Editing a helical minibinder against a DUF4440 domain-containing protein

The starting design is a 67-residue minibinder whose two helices lie across the strands of its target, a DUF4440 domain-containing protein from Erysipelotrichales. The binder's first helix presents Phe13, Gln20 and Phe23, with arginines near the target's Glu66. The second contributes mostly hydrophobic side chains, along with a salt bridge to the target's Lys33.

Target sequence: MYNTLLQLEKDFFKISKITDIIWLNDTLHDDFKEIGSSGLVFNKQDTMKALSSLKSNKEIAIYNFEFLNLKLDCWMVHYVTKDKNEMTYRTSIWLKEDRLKIIFHQATKLNGQHTLNES

Starting binder sequence: QQRRFSPARRQRFINALQAQIGFTEGVLRENDEEDDGEDEETKRRFREALEEILRLLRAIKRIVEEQ

Predicted complex (target, then binder):
């Protein structure tokens, strides 16, 4: 489960995955909702539209990746990403239906120093 | 695997959830206080989305605390 969820989160930073409309549609839950570090809220349709406008991969490293089984077929992941000098807490909720689908993501900008262990 | 739920691991998840709750509360407060030119229906829908996210985060935090 650790490697599966970690790879799915990494895939959302890869242009080759997020421009695969079939993969994106199958991986985003129909009720998907996200709040970004700007405070903007996106649903599944908003997210698919925004990602279709991306031109290149983001150079983002994932640190301190952890997961927790909240209940049957439901996992929470938490990790930190670093993009140049900016660090972001990220939380996602994954549900297993016919496959794993992300139903929630939140990115929150971090301030200050944190201990990072690359995942 | 991360199968064991230790007190330290539980606390790391609680801390993350608390930070994200605090951020979301701040966004909600700014939406209520700022006159940013958005119409009232747009502000109402944004408020409702933030409140839904807060209910989710708080419910998850309660579940983690009870582990």
């Amino acid at each position: 489960m650790y490697n599966t969820l970690l790879q799915l989160e990494k895939d959302f930073f890869k242009i080759s995955k997020i421009t695969d409309i079939i993969w994106l549609n199958d991986t985003l839950h129909d009720d998907f909702k996200e709040i970004g570090s700007s405070g903007l809220v996106f649903n599944k349709q908003d997210t698919m539209k925004a990602l279709s406008s991306l031109k290149s991969n983001k150079e983002i490293a994932i640190y301190n990746f952890e997961f927790l089984n909240l209940k049957l077929d439901c996992w929470m992941v938490h990790y930190v990403t670093k993009d140049k000098n900016e660090m972001t807490y990220r939380t996602s909720i994954w549900l297993k239906e016919d496959r794993l689908k992300i139903i929630f993501h939140q990115a929150t900008k971090l301030n200050g120093q944190h201990t990072l262990n690359e995942s | 695997q991360q199968r064991r739920f230790s007190p330290a691991r539980r606390q790391r998840f609680i801390n993350a959830l608390q930070a994200q709750i605090g951020f979301t509360e701040g966004v909600l407060r700014e939406n209520d206080e700022e006159d940013d030119g958005e119409d009232e229906e747009t502000k109402r829908r944004f408020r409702e989305a933030l409140e839904e996210i807060l209910r989710l985060l708080r419910a998850i935090k309660r579940i983690v605390e009870e582990q």

Structures and outcomes here are computed, not measured: every effect on binding is a judgment drawn from how a structure prediction model scores the interface. All edits are to the binder, and the starting design is the initial running best.

1. Q: How does the design fare with R12E and Q20Y, both in the first helix? A: It ranks far worse and is dropped. In the running best, Arg12 forms a salt bridge with the target's Glu66, and Gln20 hydrogen-bonds to the target's Thr91 and Gln106. The edited binder cannot be placed reliably, so its contacts are unknown. Glutamate could repel Glu66, and tyrosine may be too bulky for the polar site.

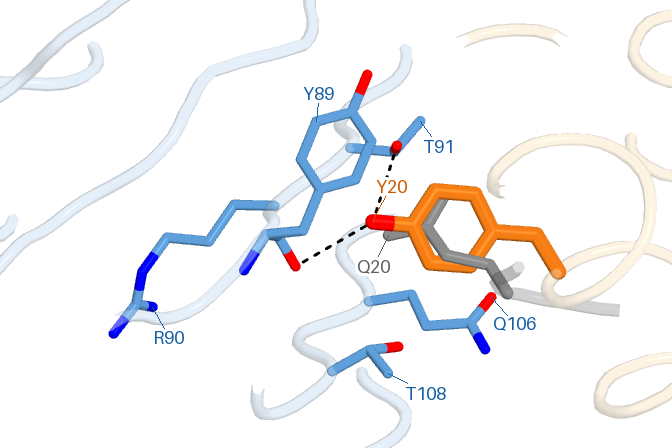
Q20Y near the target's Tyr89, Thr91 and Gln106, with the old side chain gray, the new one orange and target residues blue. The close-ups each come from a single predicted structure, whose polar contacts are dashed; a bond that most other predictions lack is treated as absent in the text.

2. Q: What follows from Q2R in the N-terminal loop together with R12S? A: The design is inferior by the score and is set aside. Binder Gln2 normally rests against the target's Tyr2, Glu66 and Phe67, hydrogen-bonding to the Phe67 backbone. The new pose is uncertain. Serine cannot keep Arg12's salt bridge, a plausible cost, though Q2R may contribute.

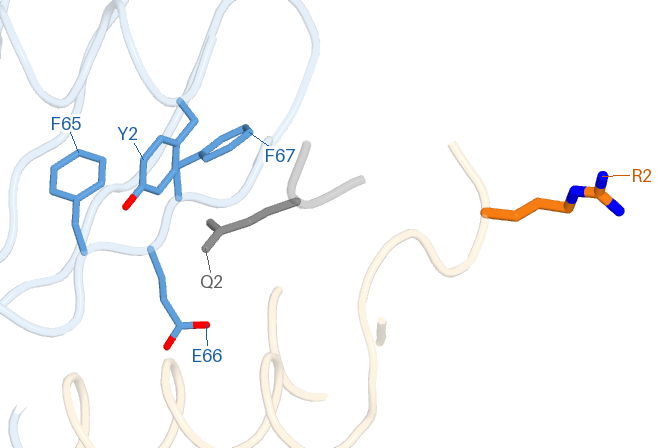
Q2R, laid onto the earlier design's pose, near the target's Tyr2, Glu66 and Phe67.

3. Q: How do R3Q in the same loop and Q20N in the first helix compare? A: The design ranks far better and becomes the running best, carrying both edits forward. Binder Arg3 makes no consistent contact, whereas Gln3 lies against the target's Phe67. Asn20 keeps the hydrogen bond to the target's Thr91 and the bond from its own backbone to Gln106, but loses the one to Gln106's backbone. Binder Ala16 replaces Ala19 against the target's Tyr89, and binder Ile63 reaches the target's Leu70. The shorter amide may let the helices settle more closely, but neither edit is tested alone.

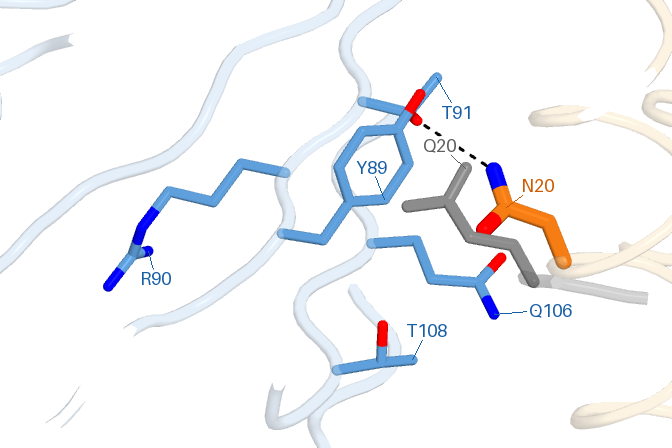
Q20N near the target's Tyr89, Thr91 and Gln106.

4. Q: What happens with E52R and L56I in the second helix? A: The design ranks far worse and is discarded. Binder Glu52 pairs with the target's Lys33 and Leu56 touches its Phe104, but neither replacement holds a stable contact. Binder Ile53 also leaves the target's Val41. Arginine puts like charges together, and isoleucine, branching nearer the backbone, may fall short of the ring.

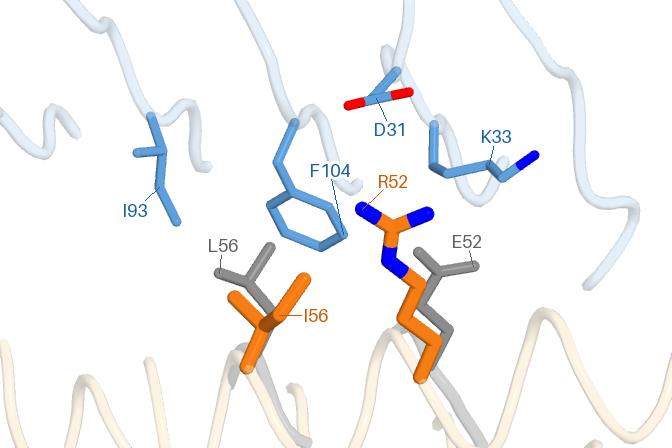
E52R and L56I near the target's Asp31, Lys33 and Phe104.

5. Q: And L50I with L57E, also in the second helix? A: The design ranks about level, so the running best stands. Binder Leu50 only grazes the target's Ile35 and Val41, while Ile50 settles against Val41. Glu57 trades leucine's packing on the target's Phe104 for a faint touch on Phe104 and Gln106. A gain may offset a loss, or neither contact may matter much.

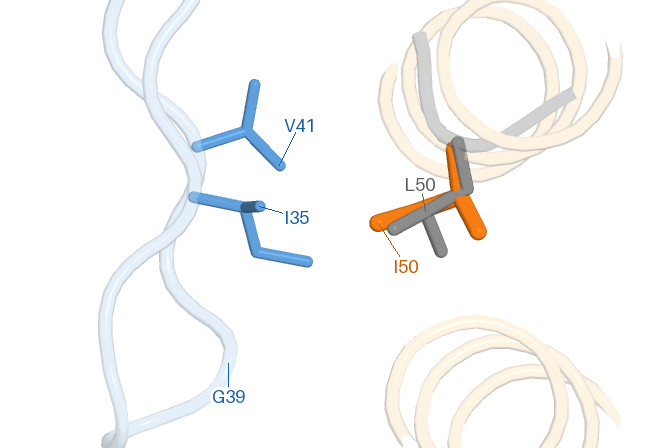
L50I near the target's Ile35, Gly39 and Val41.

6. Q: How does the first helix respond to F13L and F23I? A: The design is far inferior by the score and is not kept. Binder Phe13 spans the target's Glu66, Phe67, Leu68, Met76 and His78, while Phe23 covers its Ile35, Ser37, Gly39 and Thr108. No dependable pose emerges. Smaller aliphatic side chains probably cannot cover these patches as flat rings do, though the two effects cannot be separated.

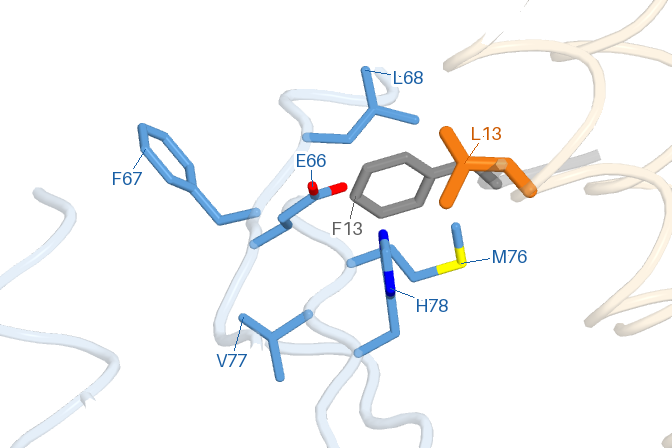
F13L near the target's Glu66, Leu68, Met76 and His78.

7. Q: What if F13L is paired with I60T in the second helix? A: This design also ranks far worse and is dropped, again without a trustworthy pose. Binder Ile60 normally sits against the target's Leu70 and Ile93, a nonpolar patch that should suit threonine poorly. Both designs containing F13L fall steeply, which casts suspicion on that edit without isolating it.

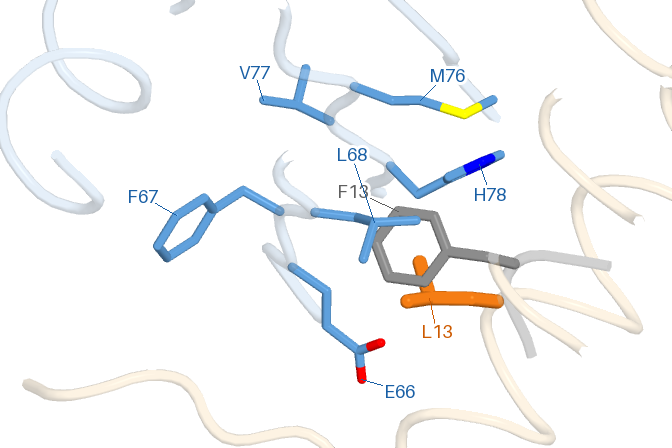
F13L beside the target's Phe67, Leu68, Met76 and His78.

8. Q: What do the neighbouring edits A16V and L17F do in the first helix? A: The design ranks worse, and the running best stays. Binder Val16 adds the target's His78 and Thr91 to alanine's contact with Tyr89. Phe17 keeps leucine's contact with the target's Met76 and adds Thr91. On the second helix, Leu56 gains the target's Ile93, and Ile60 and Val64 gain its Met76. These added contacts do not explain the decline, though crowding is possible.

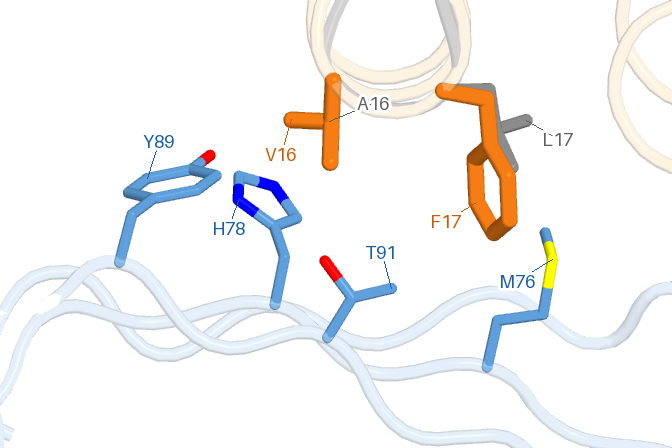
A16V and L17F near the target's Met76, His78, Tyr89 and Thr91.

9. Q: How do F23L and V27H, a helical turn apart, perform? A: The design is inferior by the score and is set aside. Binder Leu23 keeps only the target's Thr108, giving up Ile35, Ser37 and Gly39. His27 touches the target's Gly39 just as valine does. The backbone of binder Asn20 loses its hydrogen bond to the target's Gln106, and binder Phe46 leaves the target's Val41. The reduced coverage at position 23 looks the likelier cause.

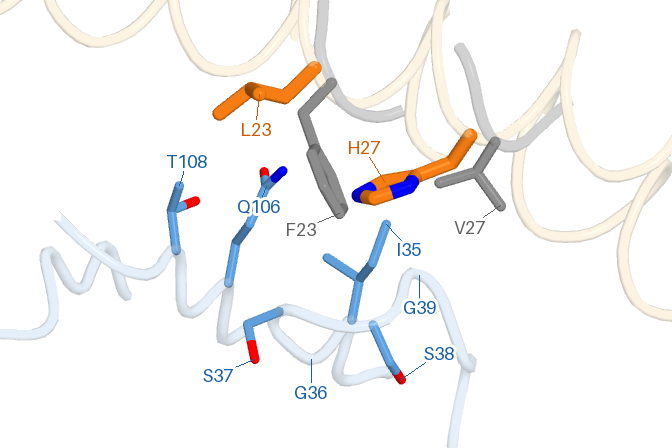
F23L and V27H near the target's Ile35, Ser37, Gly39 and Thr108.

10. Q: What comes of R9Y and F23A, both in the first helix? A: The design ranks far worse and is discarded. Binder Tyr9 keeps arginine's hydrogen bond to the backbone of the target's Phe67, but its salt bridge with Glu66 gives way to simple packing. Ala23 merely brushes the target's Gln106 and Thr108, vacating the patch the ring covers. Binder Ile63 also loses the target's Leu70. Lost charge pairing and lost coverage could both contribute.

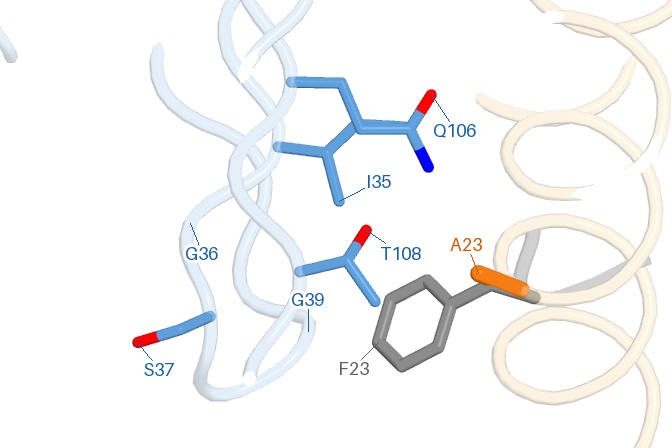
F23A near the target's Ile35, Ser37, Gln106 and Thr108.

11. Q: How does the design rank with F23M and L57F, one edit in each helix? A: It is far inferior by the score and is not kept. Its placement is too uncertain to read contacts. Flexible methionine may be a poor substitute for a flat ring over the target's Gly39, and phenylalanine may crowd the space that binder Leu57 fills beside the target's Phe104.

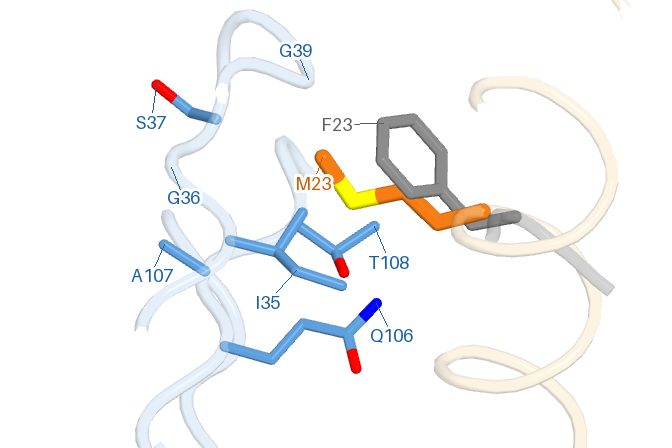
F23M near the target's Ile35, Ser37, Gly39 and Thr108.

12. Q: What is the effect of N20K with I60S? A: The design ranks far worse and is dropped, with no reliable pose. Long, charged lysine probably cannot reproduce the fit of binder Asn20 at the target's Thr91 and Gln106. Serine, like threonine before it, offers a hydroxyl where the target's Leu70 and Ile93 present hydrocarbon. Either edit could be responsible.

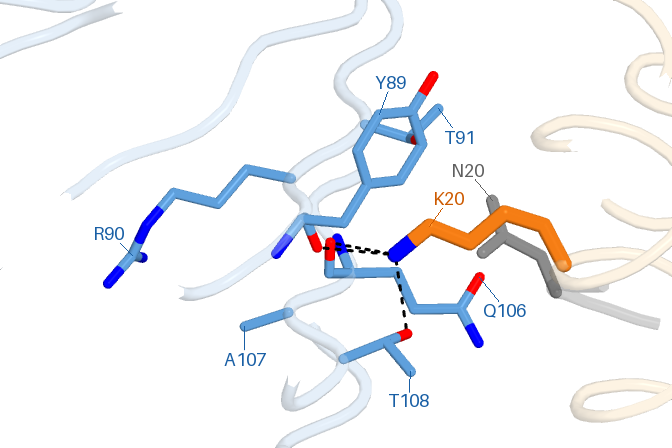
N20K near the target's Tyr89, Thr91 and Gln106.

13. Q: What about L56R and L57P, side by side in the second helix? A: The design is far inferior by the score and is discarded. Both binder leucines normally lean on the target's Phe104, and the edited binder has no settled placement. Arginine brings charge to a nonpolar contact, and proline probably distorts the helix. Since the design with Glu57 holds level, losing Leu57's packing seems insufficient to explain the fall.

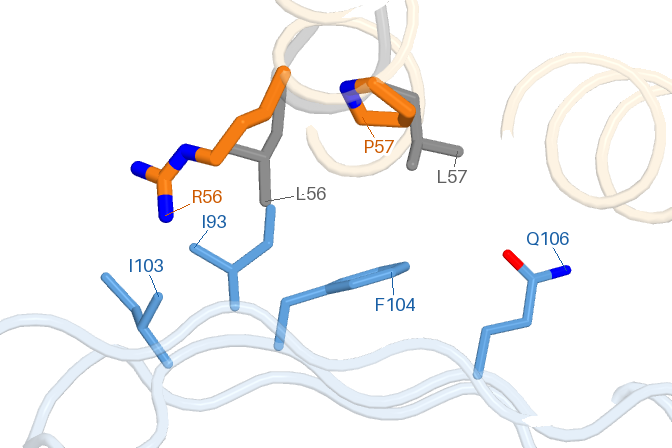
L56R and L57P near the target's Ile93, Phe104 and Gln106.

14. Q: How do Q3I in the loop and F46L in the second helix fare? A: The design is comparable by the score, and neither edit is carried forward. Binder Ile3 loses glutamine's contact with the target's Phe67. Leu46 meets the target's Val41 as phenylalanine does, and binder Ala49 joins it there. Both positions appear tolerant, which hints that Q20N matters more than R3Q in design 3.

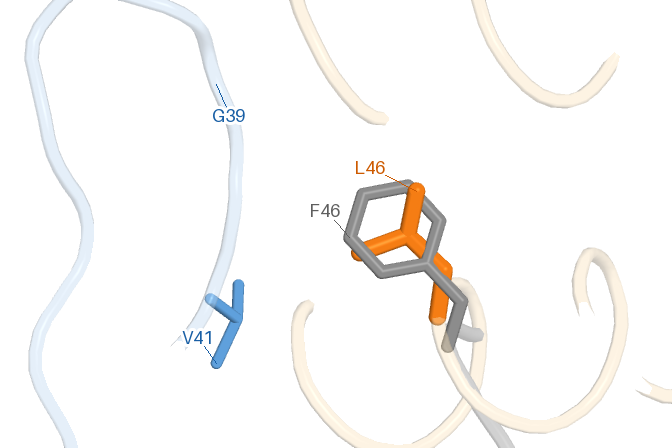
F46L near the target's Gly39 and Val41.

15. Q: What results from L50M and I53F in the second helix? A: The design ranks far worse and is dropped. Binder Leu50 hardly reaches the target, whereas Ile53 nestles among the target's Ile35, Val41 and Phe104. The new pose is unreliable, so any explanation is tentative, but an oversized ring at position 53 is the more natural suspect.

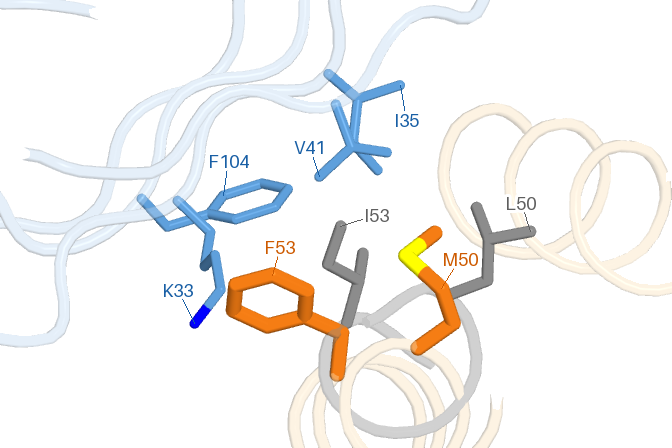
I53F and L50M near the target's Ile35, Val41 and Phe104.

16. Q: What happens when A16V is combined with Q67M at the binder's C-terminus? A: The design is superior by the score and becomes the running best, with both edits kept. Binder Val16 extends alanine's contact with the target's Tyr89 to Met76, His78 and Thr91. Met67 exchanges glutamine's hydrogen bond to the backbone of the target's Leu70 for packing against Leu68 and Leu70. Both plausibly add nonpolar coverage, and neither can claim sole credit. The result also points to L17F, alone or alongside valine, as the problem in design 8.

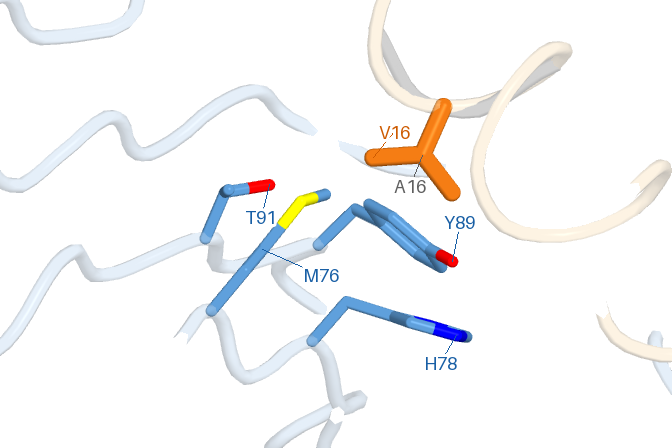
A16V near the target's Met76, His78, Tyr89 and Thr91.

The best design overall carries R3Q, A16V, Q20N and Q67M. It ranks far better than the start, and its interface is predicted with confidence.

Final binder sequence: QQQRFSPARRQRFINVLQANIGFTEGVLRENDEEDDGEDEETKRRFREALEEILRLLRAIKRIVEEM

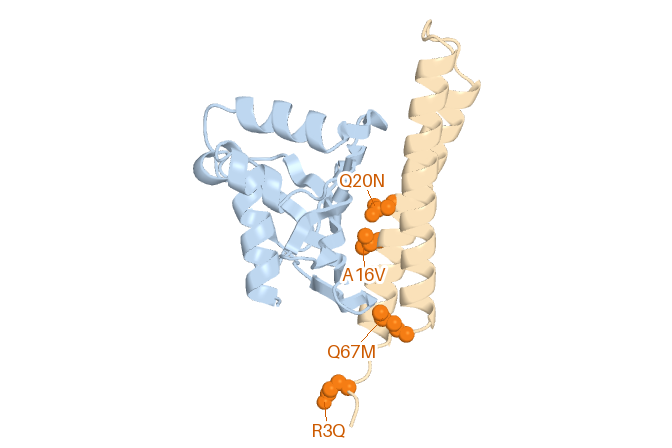
The whole final complex, with the target pale blue, the binder pale orange and side chains that differ from the start as orange spheres.

What does this target want from a binder? Because the edits come in pairs, preferences at single positions remain inferences. On the first helix, the predictions favor phenylalanine at position 13, over the target's Leu68, Met76 and His78, and at position 23, over its Ile35, Ser37, Gly39 and Thr108. Between them, they favor a small branched side chain at 16, leucine at 17 and a short amide at 20 that hydrogen-bonds to the target's Thr91.

On the second helix, they favor aliphatic side chains: Ile53 and Leu56 at the target's Phe104, and Ile60 at its Leu70 and Ile93. Met67 extends this coverage over the target's Leu68 and Leu70. Complementary charges complete the interface, with binder Arg9 and Arg12 near the target's Glu66 and binder Glu52 opposite its Lys33. Binder positions 3 and 46 look more forgiving.

The predictions argue against replacing Phe13 or Phe23, reversing the paired charges, placing long or bulky residues at 20, or putting small polar ones at 60. They also disfavor designs with new rings at 17, 53 or 57, or with proline at 57 in the middle of the helix.